Substitutions in a minibinder against TsaE

The target was the tRNA threonylcarbamoyladenosine biosynthesis protein TsaE, from Pseudomonadota.

Target sequence: MTTSSNEAAFASKTIFLADEAEQLALAGAVAKHLKTSFVMLLKGDLGAGKTTFARGFIQASGFDGVVKSPTYTLVEPYAISNDRMCYHFDLYRLADPEELEFTGARDYFNESDVCLIEWPEKAEGFLPPADWICEFSYHDGGRDLTILALSDKGRELMLQVFSYG

Starting binder: QNLTESKKKFRKLEKEIRKLVREQSGESAEFRADAVIALSLLQDFIKNPDKESTAKKLIDFLESAADDGDSSAKEMLELAKKILN

Predicted structure:
Amino acid sequence: MTTSSNEAAFASKTIFLADEAEQLALAGAVAKHLKTSFVMLLKGDLGAGKTTFARGFIQASGFDGVVKSPTYTLVEPYAISNDRMCYHFDLYRLADPEELEFTGARDYFNESDVCLIEWPEKAEGFLPPADWICEFSYHDGGRDLTILALSDKGRELMLQVFSYG
Amino acid sequence: QNLTESKKKFRKLEKEIRKLVREQSGESAEFRADAVIALSLLQDFIKNPDKESTAKKLIDFLESAADDGDSSAKEMLELAKKILN
Repeated sequence: MTTSSNEAAFASKTIFLADEAEQLALAGAVAKHLKTSFVMLLKGDLGAGKTTFARGFIQASGFDGVVKSPTYTLVEPYAISNDRMCYHFDLYRLADPEELEFTGARDYFNESDVCLIEWPEKAEGFLPPADWICEFSYHDGGRDLTILALSDKGRELMLQVFSYG
Repeated sequence: QNLTESKKKFRKLEKEIRKLVREQSGESAEFRADAVIALSLLQDFIKNPDKESTAKKLIDFLESAADDGDSSAKEMLELAKKILN
């Protein structure tokens, strides 16, 4: 299967984000354009920006409250605009992927409109198909965010957010 | 115009847009969203500069955002016209 240069440009994107304000701004741009059900895997070292991006997305999606870290609760649900639900998972403390079966996490995957999943490698093989993988890495005092689009919805959102013609 | 001069202008514009984001780090993430997308366009063009195409894409984006009521986009548009001309 061959891809055109336009399709390759929509499959992967890297952007440098100098600080927290820019991470929140990007999360807002994504929230502005996301209209479908969607799964985002958020990868990167501790403190790389995953939680900042998730908080920014949830807030920009219309949640009016304090976004809490799900590190100890595994998952936090958020009612966002247009009667949609966003579930924020943090799998950092997951010792065994099969623990998801006992927590009811699969019900949350089925009920959610948007899933934001930090530390997805902790549950490889037990997660829904991803639309985006977002990798946060340190770069020169800020962060690089690399987004890989894994589905047609993912590629379309990439186009919409980054204004490709 | 050579690649070094084009990159210099894009870096100057990038610095000005980042300054604007910091100064307007208040309530609305939506206004700053347009700035970070403009930064993304600038970063793409540093890798593969085509000054005329780059300036056109950036100006078109900022004009559209300004037409939608983003006052920060109007300010960025004026900066871009000043620096990239």

All structures and binding outcomes described here were computed, and none was measured in an experiment.

The first mutant, with the starting binder as the reference, was Asp34Thr/Ile37Arg/Leu39Val, all in helix 2. Ile37 had rested against target Ala29, Val161 and Phe162, while Asp34 and Leu39 grazed target Lys32 and Glu22, respectively. Predicted affinity decreased sharply, and no reliable pose emerged. A charge on that hydrophobic patch was a plausible cause, though it was not tested alone.

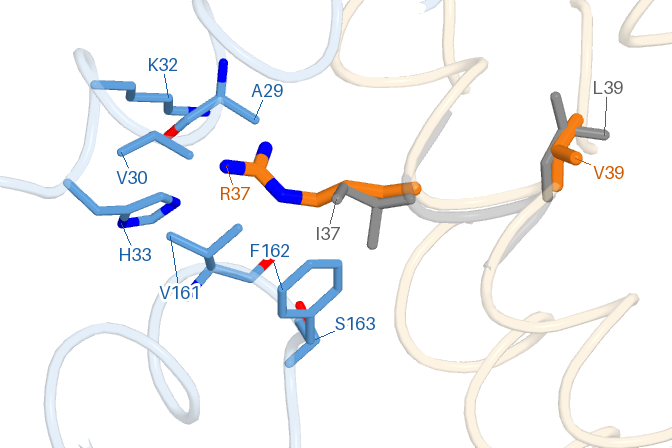
Ile37Arg/Leu39Val overlaid on the reference pose near target Ala29, Val161 and Phe162, with old side chains gray, new ones orange and target residues blue. Dashes in these pictures mark polar contacts in a single prediction; the text goes by what most predictions agree on, which may be fewer bonds.

Next came Arg32Ile/Gln43Arg. Binder Arg32 had skimmed target Ala21 and Ala25, whereas Gln43 lay against target Phe16 and hydrogen-bonded to its backbone. The mutant was predicted to bind far more weakly and could not be placed with confidence. Arginine may have been unable to reproduce glutamine's hydrogen-bond geometry.

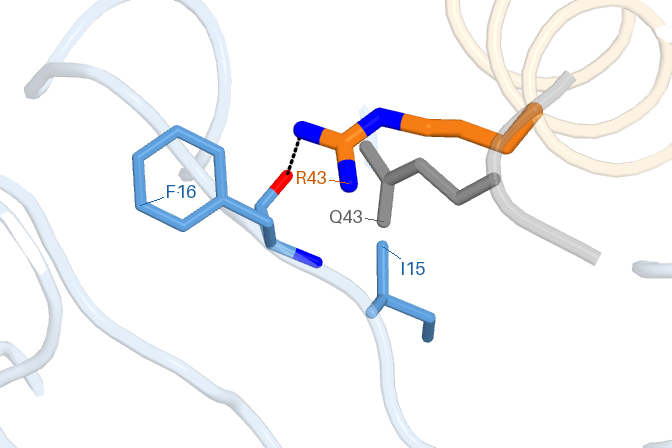
Gln43Arg beside target Ile15 and Phe16.

Arg18Glu/Ala29Ser/Gln43Arg again replaced that glutamine. Binder Ala29 had no steady partner, but Arg18, in helix 1, touched target Phe16 and Ala18 and formed a salt bridge with Glu22. The calculation strongly disfavored this mutant, leaving its pose uncertain. Repulsion between two glutamates could have compounded the loss of Gln43.

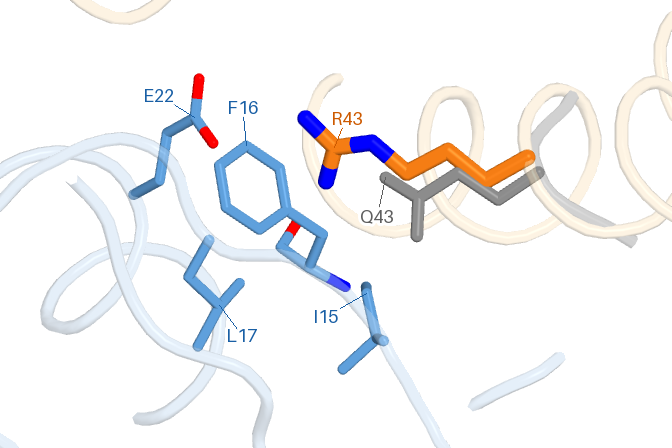
Gln43Arg overlaid on the reference pose near target Ile15, Phe16 and Leu17.

In Arg32Phe/Ser40Tyr/Phe61Asp, the most engaged binder residue had been Ser40, hydrogen-bonded to target Lys13 and tucked against Ile15 and Phe162. Arg32 was peripheral, and Phe61, in helix 3, brushed target Ser163. Predicted binding was much weaker, with no dependable complex. Tyrosine was perhaps too large for the serine's space, and aspartate may have disturbed the binder's own packing.

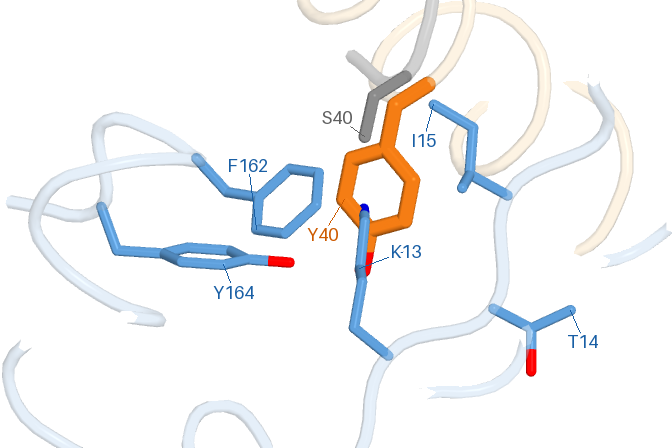
Ser40Tyr overlaid on the reference pose among target Lys13, Ile15 and Phe162.

Ala33Glu/Lys47Arg changed opposite ends of helix 2, where Ala33 had touched target Ala29 and Lys47 had no lasting contact. Predicted affinity increased, and this mutant became the reference. Glu33 lay along target Ala25, Gly28 and Ala29, and Arg47 hydrogen-bonded to the backbone of target Thr14. Their reach probably extended the interface, although neither could be credited separately.

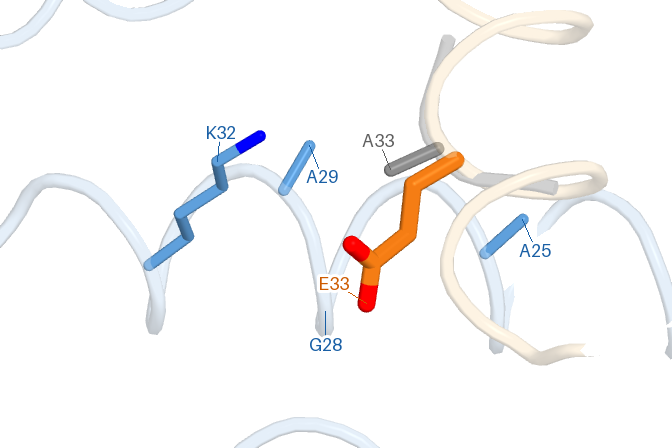
Ala33Glu beside target Ala25, Gly28, Ala29 and Lys32.

Asp34Glu/Leu39Tyr/Gln43Val altered the light contacts with target Lys32 and Glu22, along with the glutamine at target Phe16. By the model, it was much less likely to bind, and it found no convincing position. Valine's side chain cannot hydrogen-bond, which may have contributed.

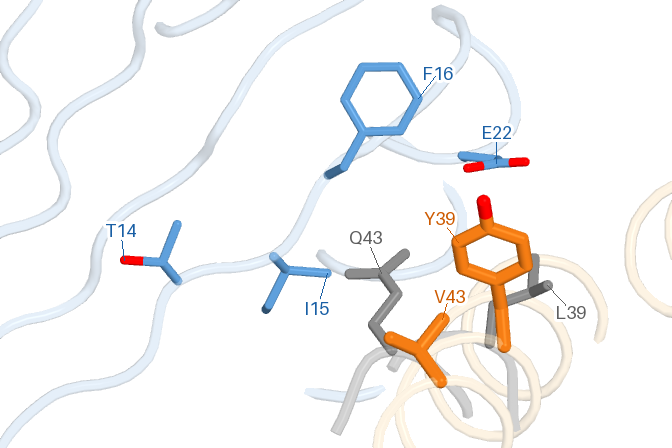
Leu39Tyr/Gln43Val overlaid on the reference pose near target Phe16 and Glu22.

Glu33Ala/Val36Ile/Gln43Glu involved three binder contacts: Glu33 along the target helix, Val36 against target Ala25 and Leu26, and Gln43 at target Phe16. Predicted affinity fell steeply, and the new contacts were uncertain. Glutamate lacks glutamine's hydrogen-bond donor and isoleucine is bulkier than valine, so either might have added to the cost of removing Glu33.

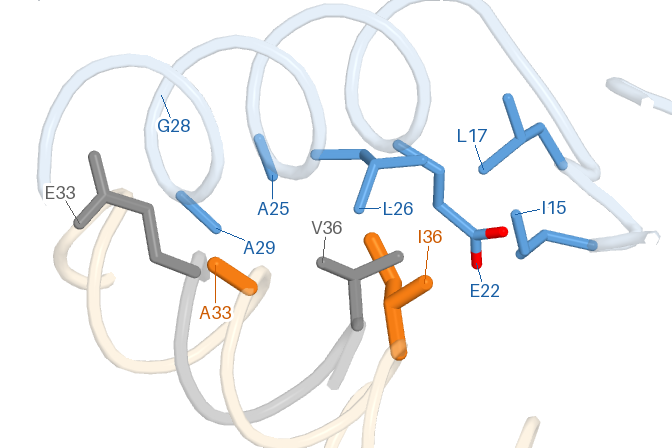
Glu33Ala/Val36Ile facing target Ala25, Leu26 and Ala29.

Arg18Tyr/Leu39Gly/Lys57His replaced the arginine paired with target Glu22, the leucine grazing that same residue, and a helix 3 lysine just reaching target Tyr164. It was heavily disfavored by the calculation, with no settled pose. Losing the charge pair and loosening helix 2 with glycine were both possible reasons.

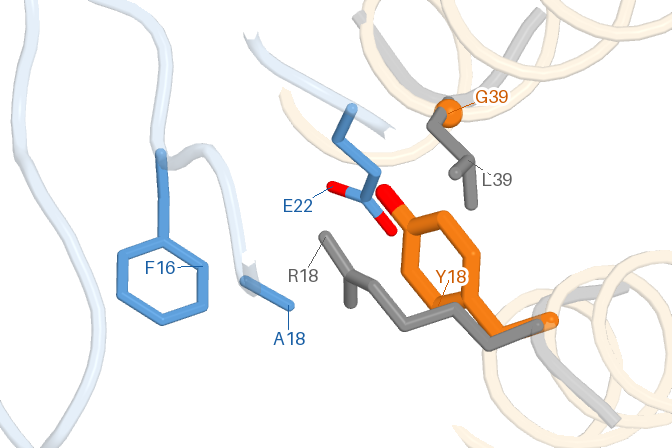
Arg18Tyr/Leu39Gly overlaid on the reference pose near target Phe16, Ala18 and Glu22.

Lys8Glu/Leu79Ala changed residues in helices 1 and 4 that had made no steady target contact. Predicted binding was about the same, so the reference was kept. Neither new residue engaged the target, and a salt bridge appearing between binder Asp34 and target Lys32 brought no evident net benefit.

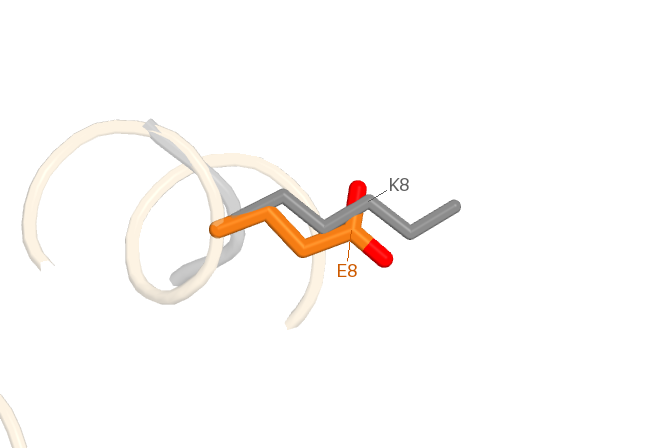
Lys8Glu, with no target residue close enough to draw.

Arg18Met/Gln43Ser exchanged both binder residues lying against target Phe16. The mutant was predicted to bind much more weakly, and its placement was unresolved. Presumably neutral methionine could not replace the salt bridge to target Glu22, or serine fell short of the target backbone.

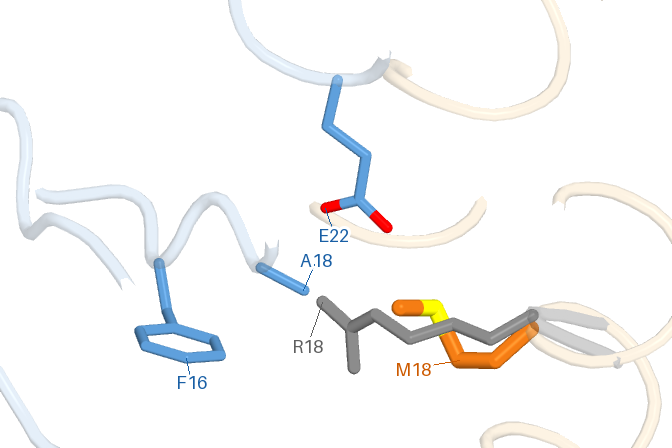
Arg18Met overlaid on the reference pose by target Phe16, Ala18 and Glu22.

Arg18Asn/Arg32Asn removed two arginines, the first paired with target Glu22 and the second only skimming target Ala25. Predicted affinity decreased greatly, without a trustworthy pose. Since Gln43 was retained and Arg32 was marginal, this suggested that Arg18 mattered in its own right, without proving it.

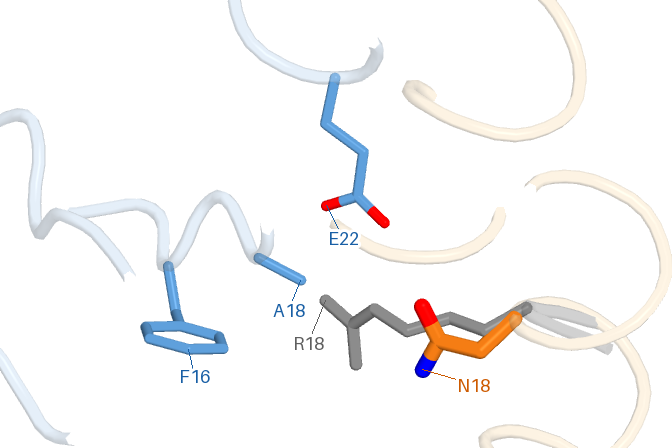
Arg18Asn overlaid on the reference pose by target Phe16, Ala18 and Glu22.

Arg18Leu/Ile37Leu/Phe61Ala altered that salt bridge, the hydrophobic contact with target Ala29, Val161 and Phe162, and the slight touch on target Ser163. The model judged binding far less likely and offered no clear arrangement. Besides the missing charge, leucine's different branching or a cavity at binder position 61 could have hurt.

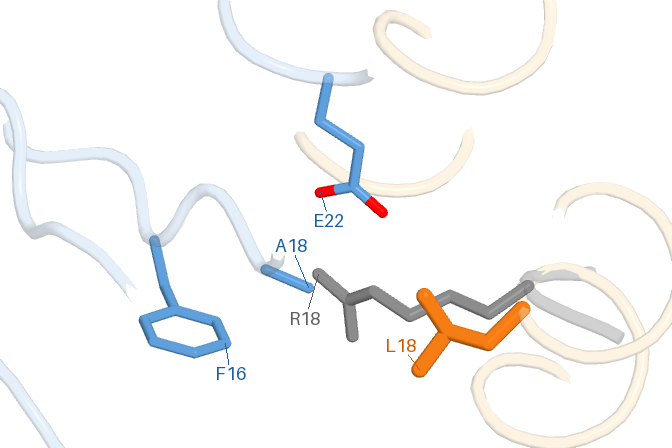
Arg18Leu overlaid on the reference pose by target Phe16, Ala18 and Glu22.

Glu33Tyr/Leu39His put rings in place of the glutamate along target Ala25, Gly28 and Ala29 and the leucine near target Glu22. Predicted binding was far weaker. With no reliable complex to inspect, crowding against the target helix remained only a guess.

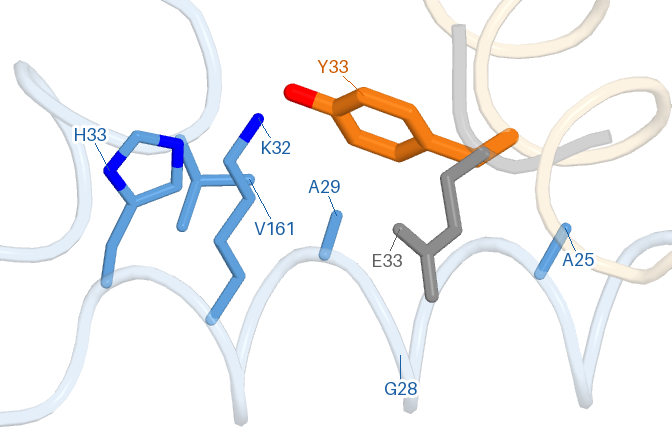
Glu33Tyr beside target Ala25, Gly28, Ala29 and Lys32.

Arg22Lys/Gly26Asp/Ala55Glu changed helix 1, the following loop and helix 3, at sites with no steady target contact. This mutant was predicted to bind more tightly and became the reference. The new residues also stayed off the target. Binder Ser40 now hydrogen-bonded to target Lys13 through backbone, binder Arg47 settled against target Thr14, and binder Arg18 left target Phe16. These small shifts did not clearly explain the gain.

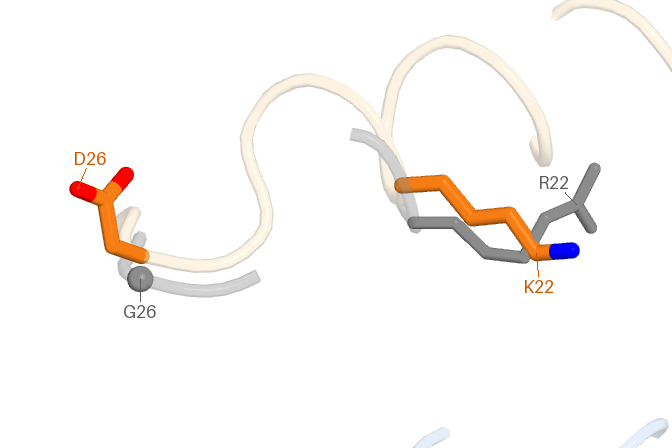
Arg22Lys/Gly26Asp, with no target residue close enough to draw.

Then came Glu33Trp/Ser40Ala. Binder Glu33, along the target helix, by now also formed a salt bridge with target Lys32, while Ser40 met target Lys13, Ile15 and Phe162. Predicted affinity decreased, and the reference stood. Trp33 touched target Ala25, Gly28, Ala29, Lys32 and Ala60, and Ala40 kept the serine's packing. The salt bridge and hydrogen bond were gone, however, and broader contact apparently did not compensate.

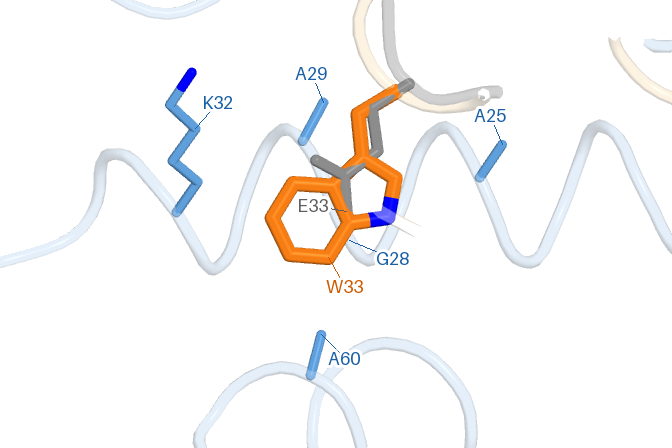
Glu33Trp near target Ala25, Ala29, Lys32 and Ala60.

In Glu23Ser/Ser25Lys/Leu41Met, the first two sites, in helix 1 and the loop, had no regular target partner, while Leu41 in helix 2 just reached target Phe162. The calculation favored the mutant, making it the reference. Met41 lay against target Ser163 and Tyr164, binder Val36 added contact with target Glu22, and binder Ser40 lost its hydrogen bond. Flexible methionine may have fitted the target's terminal loop better, though Ser23 and Lys25, still off the interface, could have helped indirectly.

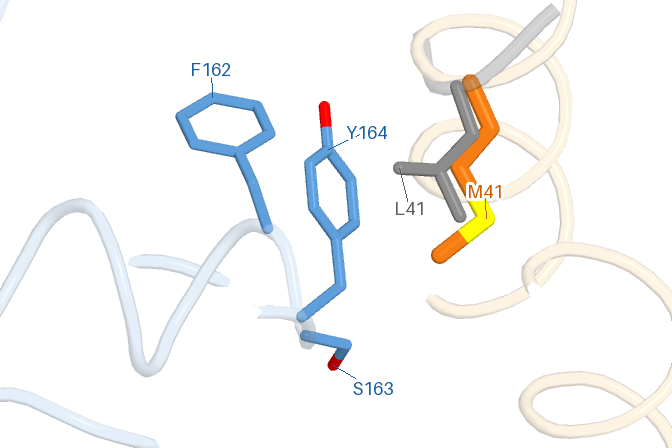
Leu41Met beside target Phe162, Ser163 and Tyr164.

Arg18Leu/Glu33Asn/Asp44Gln neutralized the binder's partners for target Glu22, Lys32 and Lys13, respectively. Asp44 had also hydrogen-bonded to target Tyr164. Predicted binding was much weaker, and no credible pose remained. Giving up these salt bridges together was the likely reason.

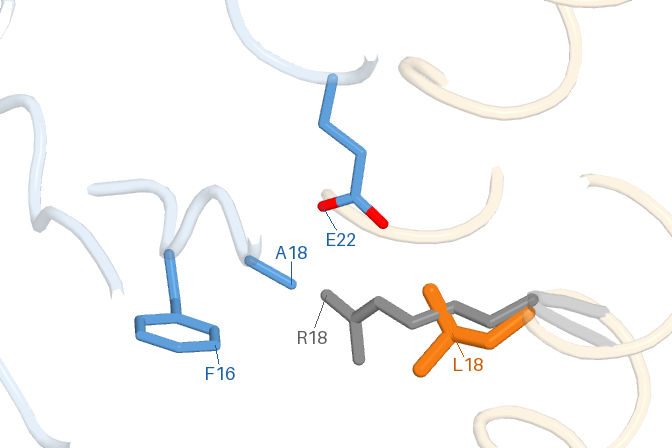
Arg18Leu overlaid on the reference pose near target Phe16, Ala18 and Glu22.

The best design overall therefore carried Arg22Lys/Glu23Ser/Ser25Lys/Gly26Asp/Ala33Glu/Leu41Met/Lys47Arg/Ala55Glu. It was predicted to bind far more tightly than the starting binder, through a confidently modelled interface.

Final binder: QNLTESKKKFRKLEKEIRKLVKSQKDESAEFREDAVIALSMLQDFIRNPDKESTEKKLIDFLESAADDGDSSAKEMLELAKKILN

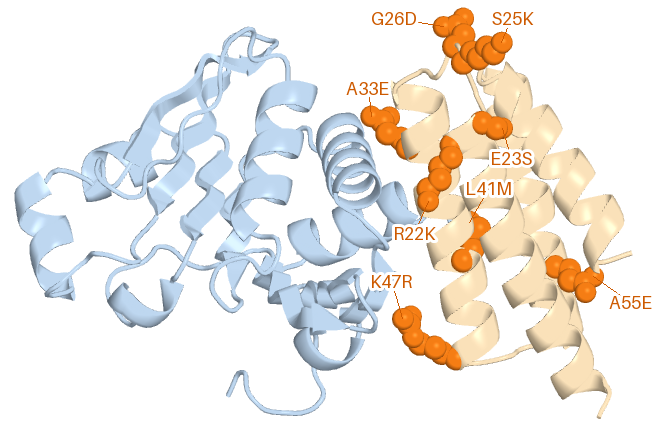
The final complex, with the target pale blue, the binder pale orange and side chains that differ from the start as orange spheres.

So what did TsaE want from a binder? The predictions favored a helix 2 with a compact, largely hydrophobic center: Val36 against target Ala25 and Leu26, Ile37 against target Ala29, Val161 and Phe162, and a small Ser40 against target Ile15 and Phe162. Beside them, flexible Met41 and the aromatic Phe61 of helix 3 met the target's terminal loop.

Around that center, they favored complementary charges, with binder Arg18, Glu33 and Asp44 facing target Glu22, Lys32 and Lys13. They also favored long hydrogen-bonding side chains, Gln43 and Arg47, reaching the target backbone at Phe16 and Thr14.

Every mutant that replaced Arg18 or Gln43 was strongly disfavored, as was every one that replaced Leu39, despite its scant target contact. The predictions also argued against large rings at binder positions 33 and 40 and a charge at 37. Because substitutions always came in groups, each of these preferences remained an inference.